# Mutations in a minibinder against PatD

The target is the bacterial heterocyst frequency control protein PatD.

Target sequence: MNAAGRWQGKSMTQFESCEQMPTLPPEYFQTYQQLQQQVTEVSQAIAENKNSASLKATVADLQTFFQTHVWILDLDELDPAVAHQVQSFNVEIDKQLRLLSMDVMFLHAAKQATTTEQRLNHMRDRLTLLLRYCHGLLENR

Starting binder sequence: DVKEELAKLIAKLEKMSKRDFTEDEEDLFRALEEAIKDADAKEPEILFEMIIELIEFIKKNKQ

Modelled complex:
């Protein structure tokens, strides 16, 4: 902090750009926290053995939130490297949410136990992936 | 009429060709085939919705 630009912490861990940087401004961060919570709610509904109609409603809520609050985020205000990373995550999340929506629809149509379990397993795998994407966006390295 | 609309949608899906499908699309197409075999005439609305969603997903991925 003196005129020579020498800081006591700089020689130790004072590279703020190298140490831990938040990847997202607070309002973007809060939006992805809400997304993560809704993904968790779907996982919880499966763990609680909720019926297909309840799962469909919960997944529909998640899909709607993503489309209306996440997909529309203005990325031009972000640093270009961050914006590119966020867009890459959003594209993958969008794909997995569309697949998840179809899994729950097909779960509702399933009449055989093996088909039902196959759909539930696919849903669990997609939810694990979605949580990983959310964690990646929210992690403060 | 529901039967006629389902036939149109199935023909559209077949025209999209399975050779262009990703693994996820192939899996969902096979799941749709199983649902058609398992479903009777009781709830054609569910089959209609499944086919439309799969068609729209494939269209979005091929743009």
């Amino acid at each position: 902090m003196n005129a020579a630009g020498r800081w006591q912490g700089k020689s130790m861990t004072q590279f703020e750009s190298c140490e831990q940087m938040p990847t997202l401004p607070p309002e973007y961060f809060q939006t992805y926290q809400q997304l993560q919570q809704q993904v968790t709610e779907v996982s919880q509904a499966i763990a609680e053995n909720k019926n297909s109609a309840s799962l469909k409603a919960t997944v529909a809520d998640l899909q709607t939130f993503f489309q209306t609050h996440v997909w529309i985020l203005d990325l031009d205000e972000l640093d270009p490297a961050v914006a590119h990373q966020v867009q890459s995550f959003n594209v993958e999340i969008d794909k997995q949410l569309r697949l998840l929506s179809m899994d729950v629809m097909f779960l509702h149509a399933a009449k055989q136990a093996t088909t039902t379990e196959q759909r539930l397993n696919h849903m669990r795998d997609r939810l694990t992936l979605l949580l990983r994407y959310c964690h990646g966006l929210l992690e403060n390295r | 009429d529901v039967k006629e609309e389902l036939a149109k949608l199935i023909a559209k899906l077949e025209k999209m060709s399975k050779r262009d499908f990703t693994e996820d699309e192939e899996d969902l197409f096979r799941a749709l085939e199983e649902a058609i075999k398992d479903a009777d005439a009781k709830e054609p609305e569910i089959l209609f919705e499944m086919i439309i969603e799969l068609i729209e997903f494939i269209k979005k991925n091929k743009q």

All structures here are computed, so every effect on binding is a prediction and not a measurement.

1. With I46L, M50Y and E53W, the modelled interaction gets much weaker. In the parent sequence, these helix 3 residues lie against the target: Ile46 on His108, Met50 on Met105, Phe106 and Ala109, and Glu53 on Met102 and Met105. The variant cannot be placed reliably, though crowding by two new aromatic rings is a plausible cause.

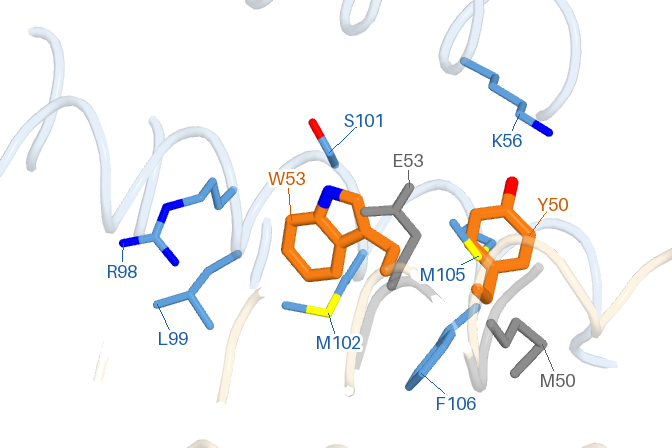
M50Y and E53W overlaid on the parent pose near target Met102, Met105 and Phe106, with old side chains gray, new ones orange and target residues blue. Here and below, any dashes link polar atoms that lie close in one sampled model; some don't hold up in repeat predictions, and the text doesn't count them.

2. A39L and F57G sharply decrease predicted affinity. The parent's loop residue Ala39 only grazes target Lys111, whereas Phe57 in helix 3 rests on target Arg98, Leu99 and Met102. No dependable complex emerges, but glycine would leave that patch uncovered and could also loosen the helix.

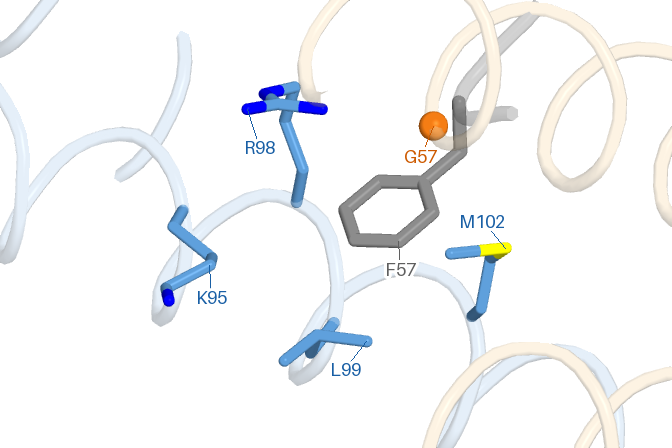
F57G overlaid on the parent pose beside target Arg98, Leu99 and Met102.

3. A31G, L54Q and F57Y are together predicted to be harmful. Binder Ala31 normally meets target Phe106, Leu54 brushes target Met102, and Phe57 covers the patch around target Leu99. Each mutation reduces hydrophobic character, which may suit this surface poorly, although the new contacts are uncertain.

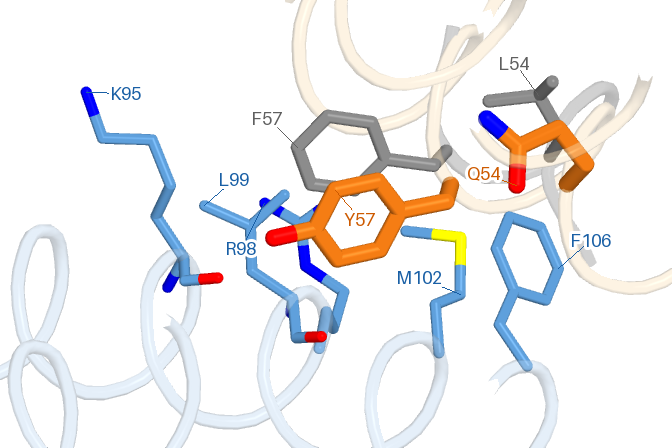
F57Y and L54Q superimposed on the parent pose near target Leu99, Met102 and Phe106.

4. Predicted affinity decreases steeply with D27N and K60Y. In the parent, Asp27 of helix 2 forms a salt bridge with target Arg119 and a hydrogen bond with target His122. Binder Lys60 pairs with target Asp94 while lying against the like-charged Arg98. Neutral replacements cannot keep either salt bridge, a possible reason why no clear binding mode appears.

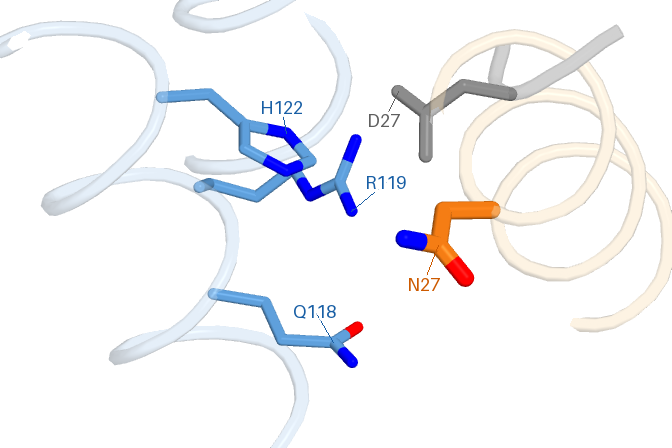
D27N with target Gln118, Arg119 and His122.

5. D24W, E49V and M50Y make the modelled interaction far weaker. Binder Asp24 and Glu49 originally form salt bridges with target Arg126 and Lys56, respectively. This step removes both charges and again puts a rigid ring where binder Met50 meets target Met105 and Phe106. Without a trustworthy pose, the effects cannot be separated.

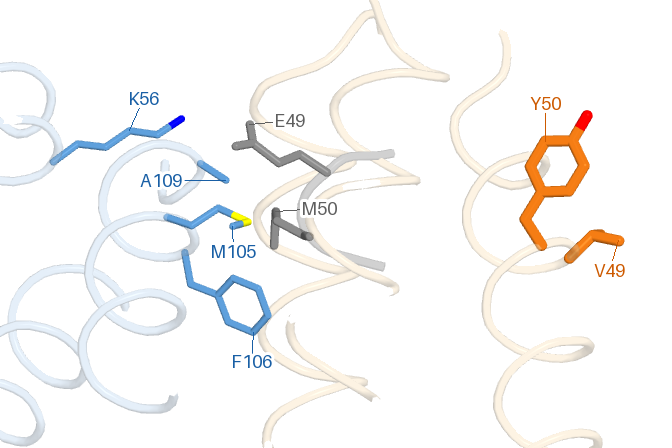
M50Y and E49V overlaid on the parent pose near target Lys56, Met105 and Phe106.

6. The pair L32Y and K60H is predicted to be harmful. Binder Leu32 in helix 2 contacts target Phe106, where tyrosine may be too large. A mostly neutral histidine would also give up the salt bridge from binder Lys60 to target Asp94. Where the new side chains settle is unresolved.

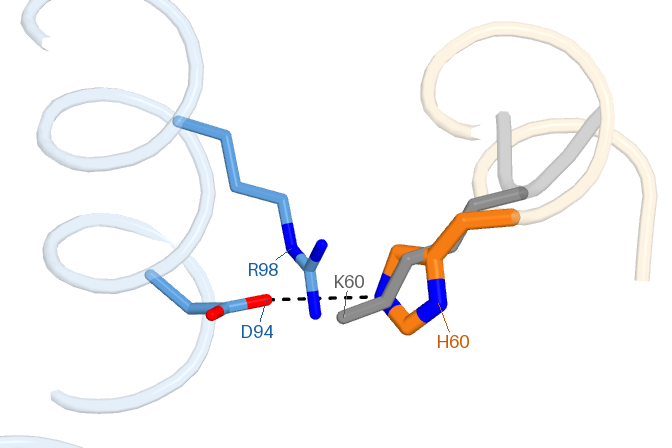
K60H with target Asp94 and Arg98.

7. Combining D24W, F57W and K60T greatly decreases predicted affinity. The parent's salt bridges to target Arg126 and Asp94 can no longer form, and two binder residues that touch target Leu99 both become tryptophan. Lost charge pairing and excess bulk could each contribute, but the variant has no reliable placement.

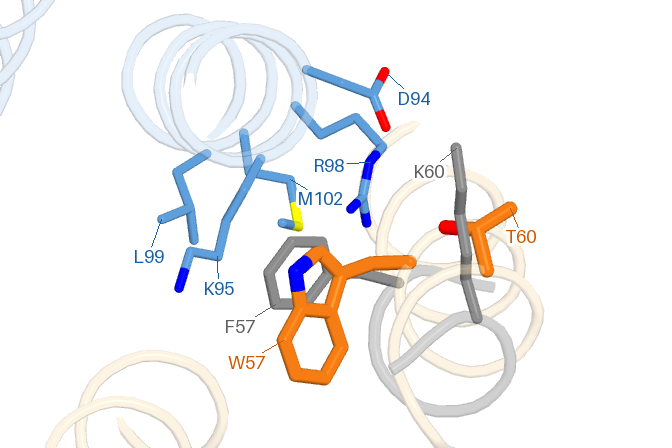
F57W and K60T superimposed on the parent pose near target Asp94, Arg98 and Leu99.

8. E53Q with F57W is predicted to be very harmful. Both original residues contact target Met102 from helix 3. Glutamine keeps roughly the size of glutamate, while tryptophan needs more room than phenylalanine and may fit badly, though the new geometry is uncertain. The starting design remains the parent sequence.

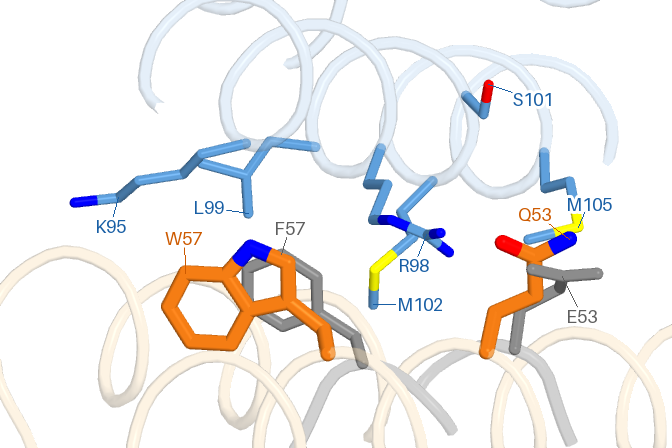
F57W and E53Q with target Arg98, Leu99, Met102 and Met105.

9. With I46E, I51A and K60D, the modelled interaction gets much stronger. Binder Ile46 simply lies against target His108, whereas Glu46 hydrogen-bonds to it, forms a salt bridge with target Lys56 and touches target Met105. Binder Asp60 gives up the pairing with target Asp94 but turns a likely repulsion from target Arg98 into a salt bridge. Position 51 has no lasting target contact in either form. Better charge matching probably outweighs some packing lost elsewhere, although no mutation is tested alone. All three enter the parent sequence.

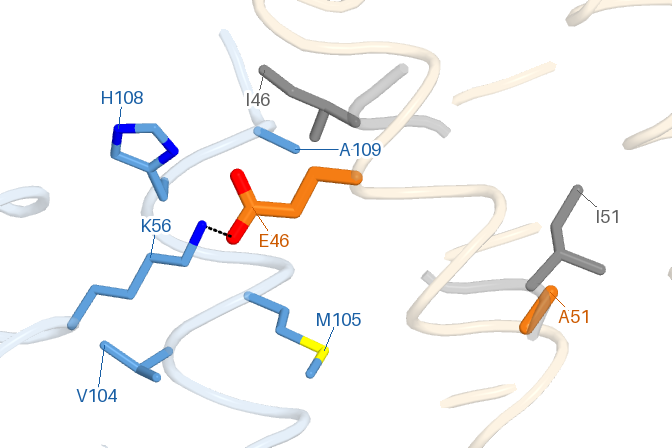
I46E and I51A with target Lys56, Met105 and His108.

10. A35V and F57A cause a large decrease in predicted affinity. Binder Ala35 only skims target Phe106, but Phe57 in this parent spans target Lys95, Arg98, Leu99 and Met102. The variant's pose is undetermined. As in step 2, a small residue probably cannot replace the ring's broad contact.

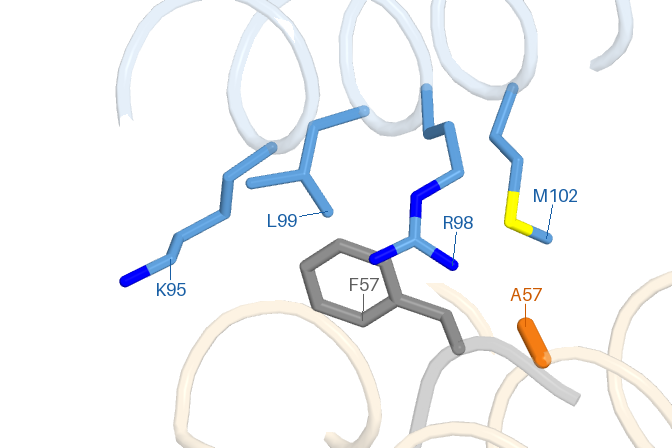
F57A with target Lys95, Arg98, Leu99 and Met102.

11. L28E, E46W and L47Y are predicted to be strongly harmful. Binder Leu28 and Leu47 originally touch target Met102 and Ala109, respectively. The mutations bring charge and bulk to these nonpolar contacts and remove the carboxylate that links binder Glu46 to target Lys56 and His108. Any of these could explain the lack of a convincing complex.

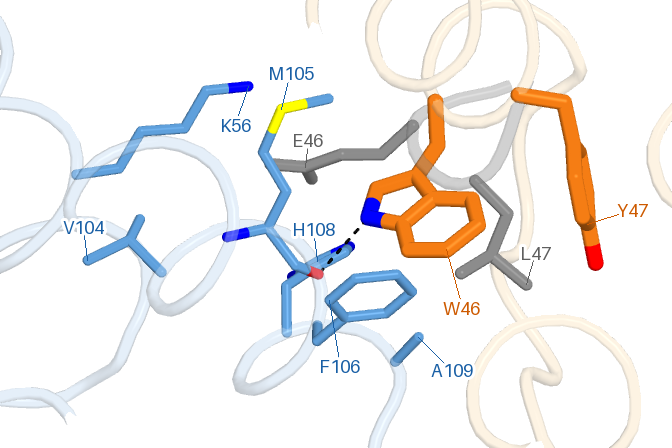
E46W and L47Y with target Lys56, His108 and Ala109.

12. Predicted affinity increases with D27E and M50I. The longer binder Glu27 keeps the salt bridge to target Arg119, rests against target His122 and no longer sits close to the like-charged target Asp103. Binder Ile50 retains contact with target Met105 and Phe106 but loses Met102, while binder Leu28 and Leu32 gain contact with target Phe106. Reduced repulsion and a closer fit around that ring may both contribute. Both mutations are carried forward.

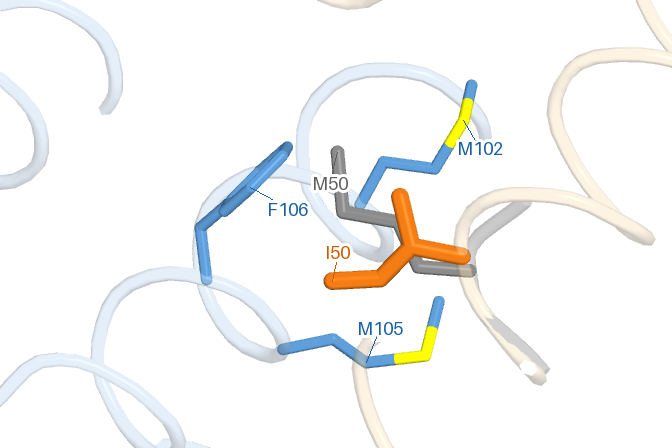
M50I with target Met102, Met105 and Phe106.

13. After S17E, L47V and F57L, the modelled interaction gets weaker. Binder Leu57 reaches only target Arg98, where Phe57 also covers Lys95, Leu99 and Met102. Binder position 17 stays off the interface, and Val47 loses the leucine's marginal contacts. The hydrogen bond from binder Glu46 to target His108 and the salt bridge from binder Glu53 to target Arg98 also disappear. Reduced coverage at position 57 is a likely contributor.

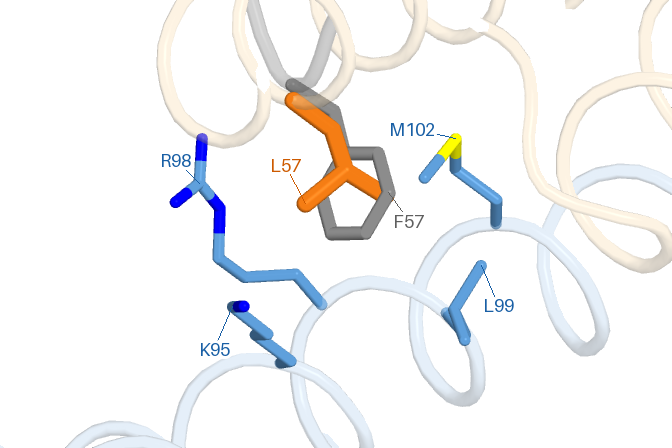
F57L with target Lys95, Arg98, Leu99 and Met102.

14. R19M, L47T and I55L greatly decrease predicted affinity. Binder Arg19 and Ile55 have no persistent target contact, and Leu47 lies just within reach of target Phe106 and Ala109. The variant cannot be positioned with confidence, and these contacts do not explain so large a loss.

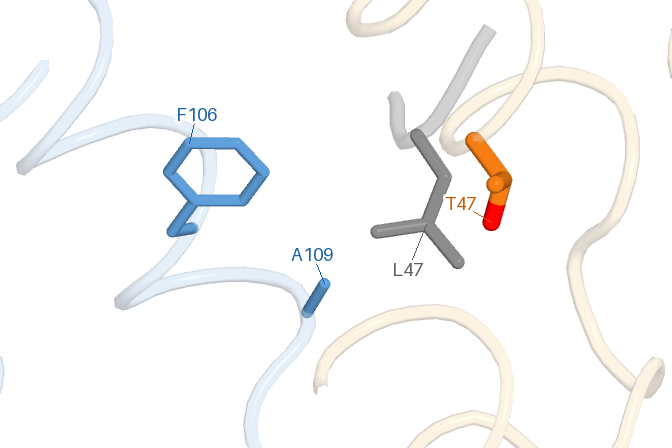
L47T with target Phe106 and Ala109.

15. The set A31L, E46L and I50W is predicted to be very harmful. Binder Ala31 and Ile50 both contact target Phe106, so enlarging them may leave its ring too little room. Leucine also cannot reproduce the polar bonds from binder Glu46 to target Lys56 and His108. No reliable structure distinguishes these explanations.

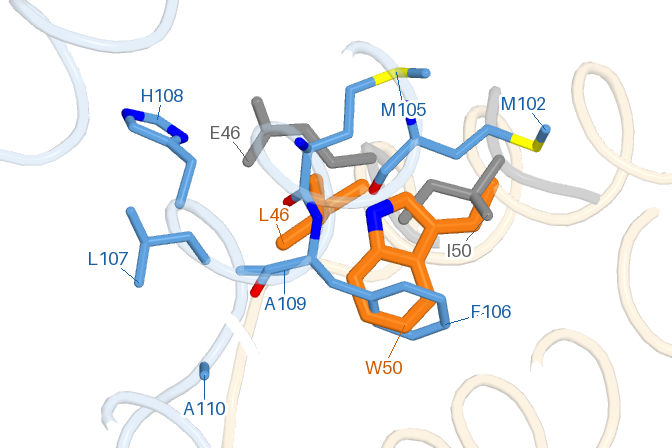
E46L and I50W overlaid on the parent pose near target Met105, Phe106 and His108.

16. S17E, E23A and E53A are together predicted to be helpful. Binder positions 17 and 23 make no steady target contact before or after. Binder Ala53 loses the glutamate's salt bridge to target Arg98 but touches target Met105 as well as Met102. In the binder's loop, Asp40 gains hydrogen bonds to target Thr115 and the Lys111 backbone, and Lys42 gains one to the target His108 backbone. Meanwhile, binder Asp24 loses its salt bridge to target Arg126, Glu27 its packing against target His122, and Glu46 its hydrogen bond to target His108. The small alanine may let the binder settle differently, though its effect is not isolated. All three mutations join the parent sequence.

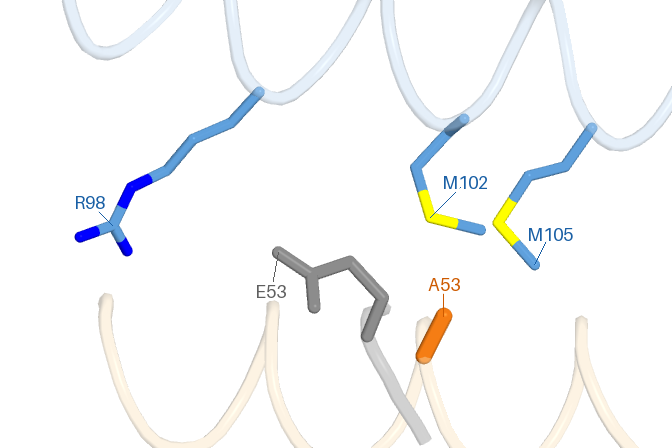
E53A with target Arg98, Met102 and Met105.

17. D20P, E43D and F57L leave the modelled interaction much weaker. Binder loop positions 20 and 43 have no sustained target contact in either form. Where binder Phe57 lies on target Arg98 and Leu99, Leu57 finds no steady partner, and binder Lys42 also loses its packing against target Lys111. Losing the ring probably matters, and altered loop geometry may add to the cost.

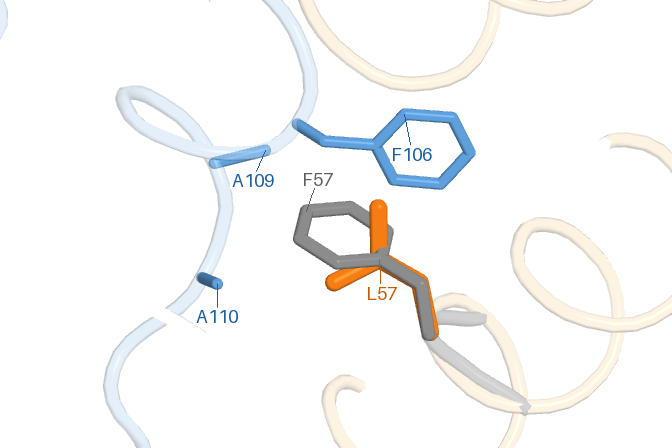
F57L near target Phe106, Ala109 and Ala110, with the parent binder overlaid on the new pose.

18. Predicted affinity decreases with A35L, I36V and F57L. The binder adopts a different pose, in which position 57 moves from target Arg98 and Leu99 to Phe106, Ala109 and Ala110. Binder position 35, previously without a steady contact, now meets target Arg98 and Met102, while position 36 stays uninvolved. The redistributed hydrophobic surface may favor this less effective arrangement.

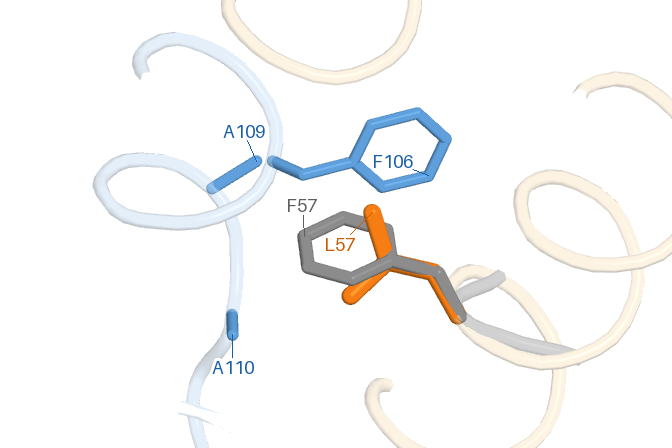
F57L beside target Phe106, Ala109 and Ala110, with the parent binder superimposed on the new pose.

The best design is the one from step 16, which carries S17E, E23A, D27E, I46E, M50I, I51A, E53A and K60D. Its modelled interaction is much stronger than that of the starting design, and its interface is predicted with confidence.

Final binder sequence: DVKEELAKLIAKLEKMEKRDFTADEEELFRALEEAIKDADAKEPEELFEIAIALIEFIKDNKQ

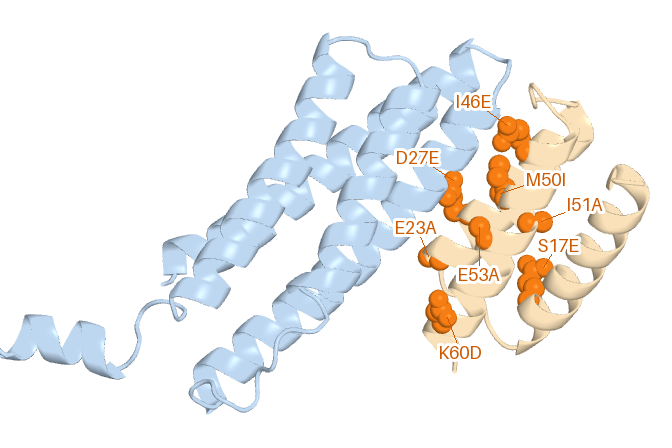
The final complex, with the target pale blue, the binder pale orange and side chains that differ from the start shown as orange spheres.

The predictions favor a binder that covers the hydrophobic stripe of target Leu99, Met102, Met105 and Phe106 with closely fitted nonpolar side chains. Binder Leu28, Ala31, Leu32 and Ile50 surround target Phe106, and the small Ala53 lies over both methionines. Binder Phe57 covers target Arg98 and Leu99. Every variant replacing it fares worse, although each also carries other mutations.

Around this core, the predictions favor acidic residues facing the target's basic ones: binder Asp24, Glu27 and Asp60 pair with target Lys95, Arg119 and Arg98, respectively. The binder's polar loop residues Asp40 and Lys42 add hydrogen bonds to the target backbone between His108 and Gln112. Binder Glu46 belongs to the largest predicted gain, but in the final model it only rests against target Ala109, so its earlier polar bonds may be dispensable.

Judging from these combined mutations, the changes to avoid are replacing binder Phe57, placing large aromatic residues at positions 46, 50 or 53, adding charge at Leu28, and removing the acidic groups at positions 24 and 27.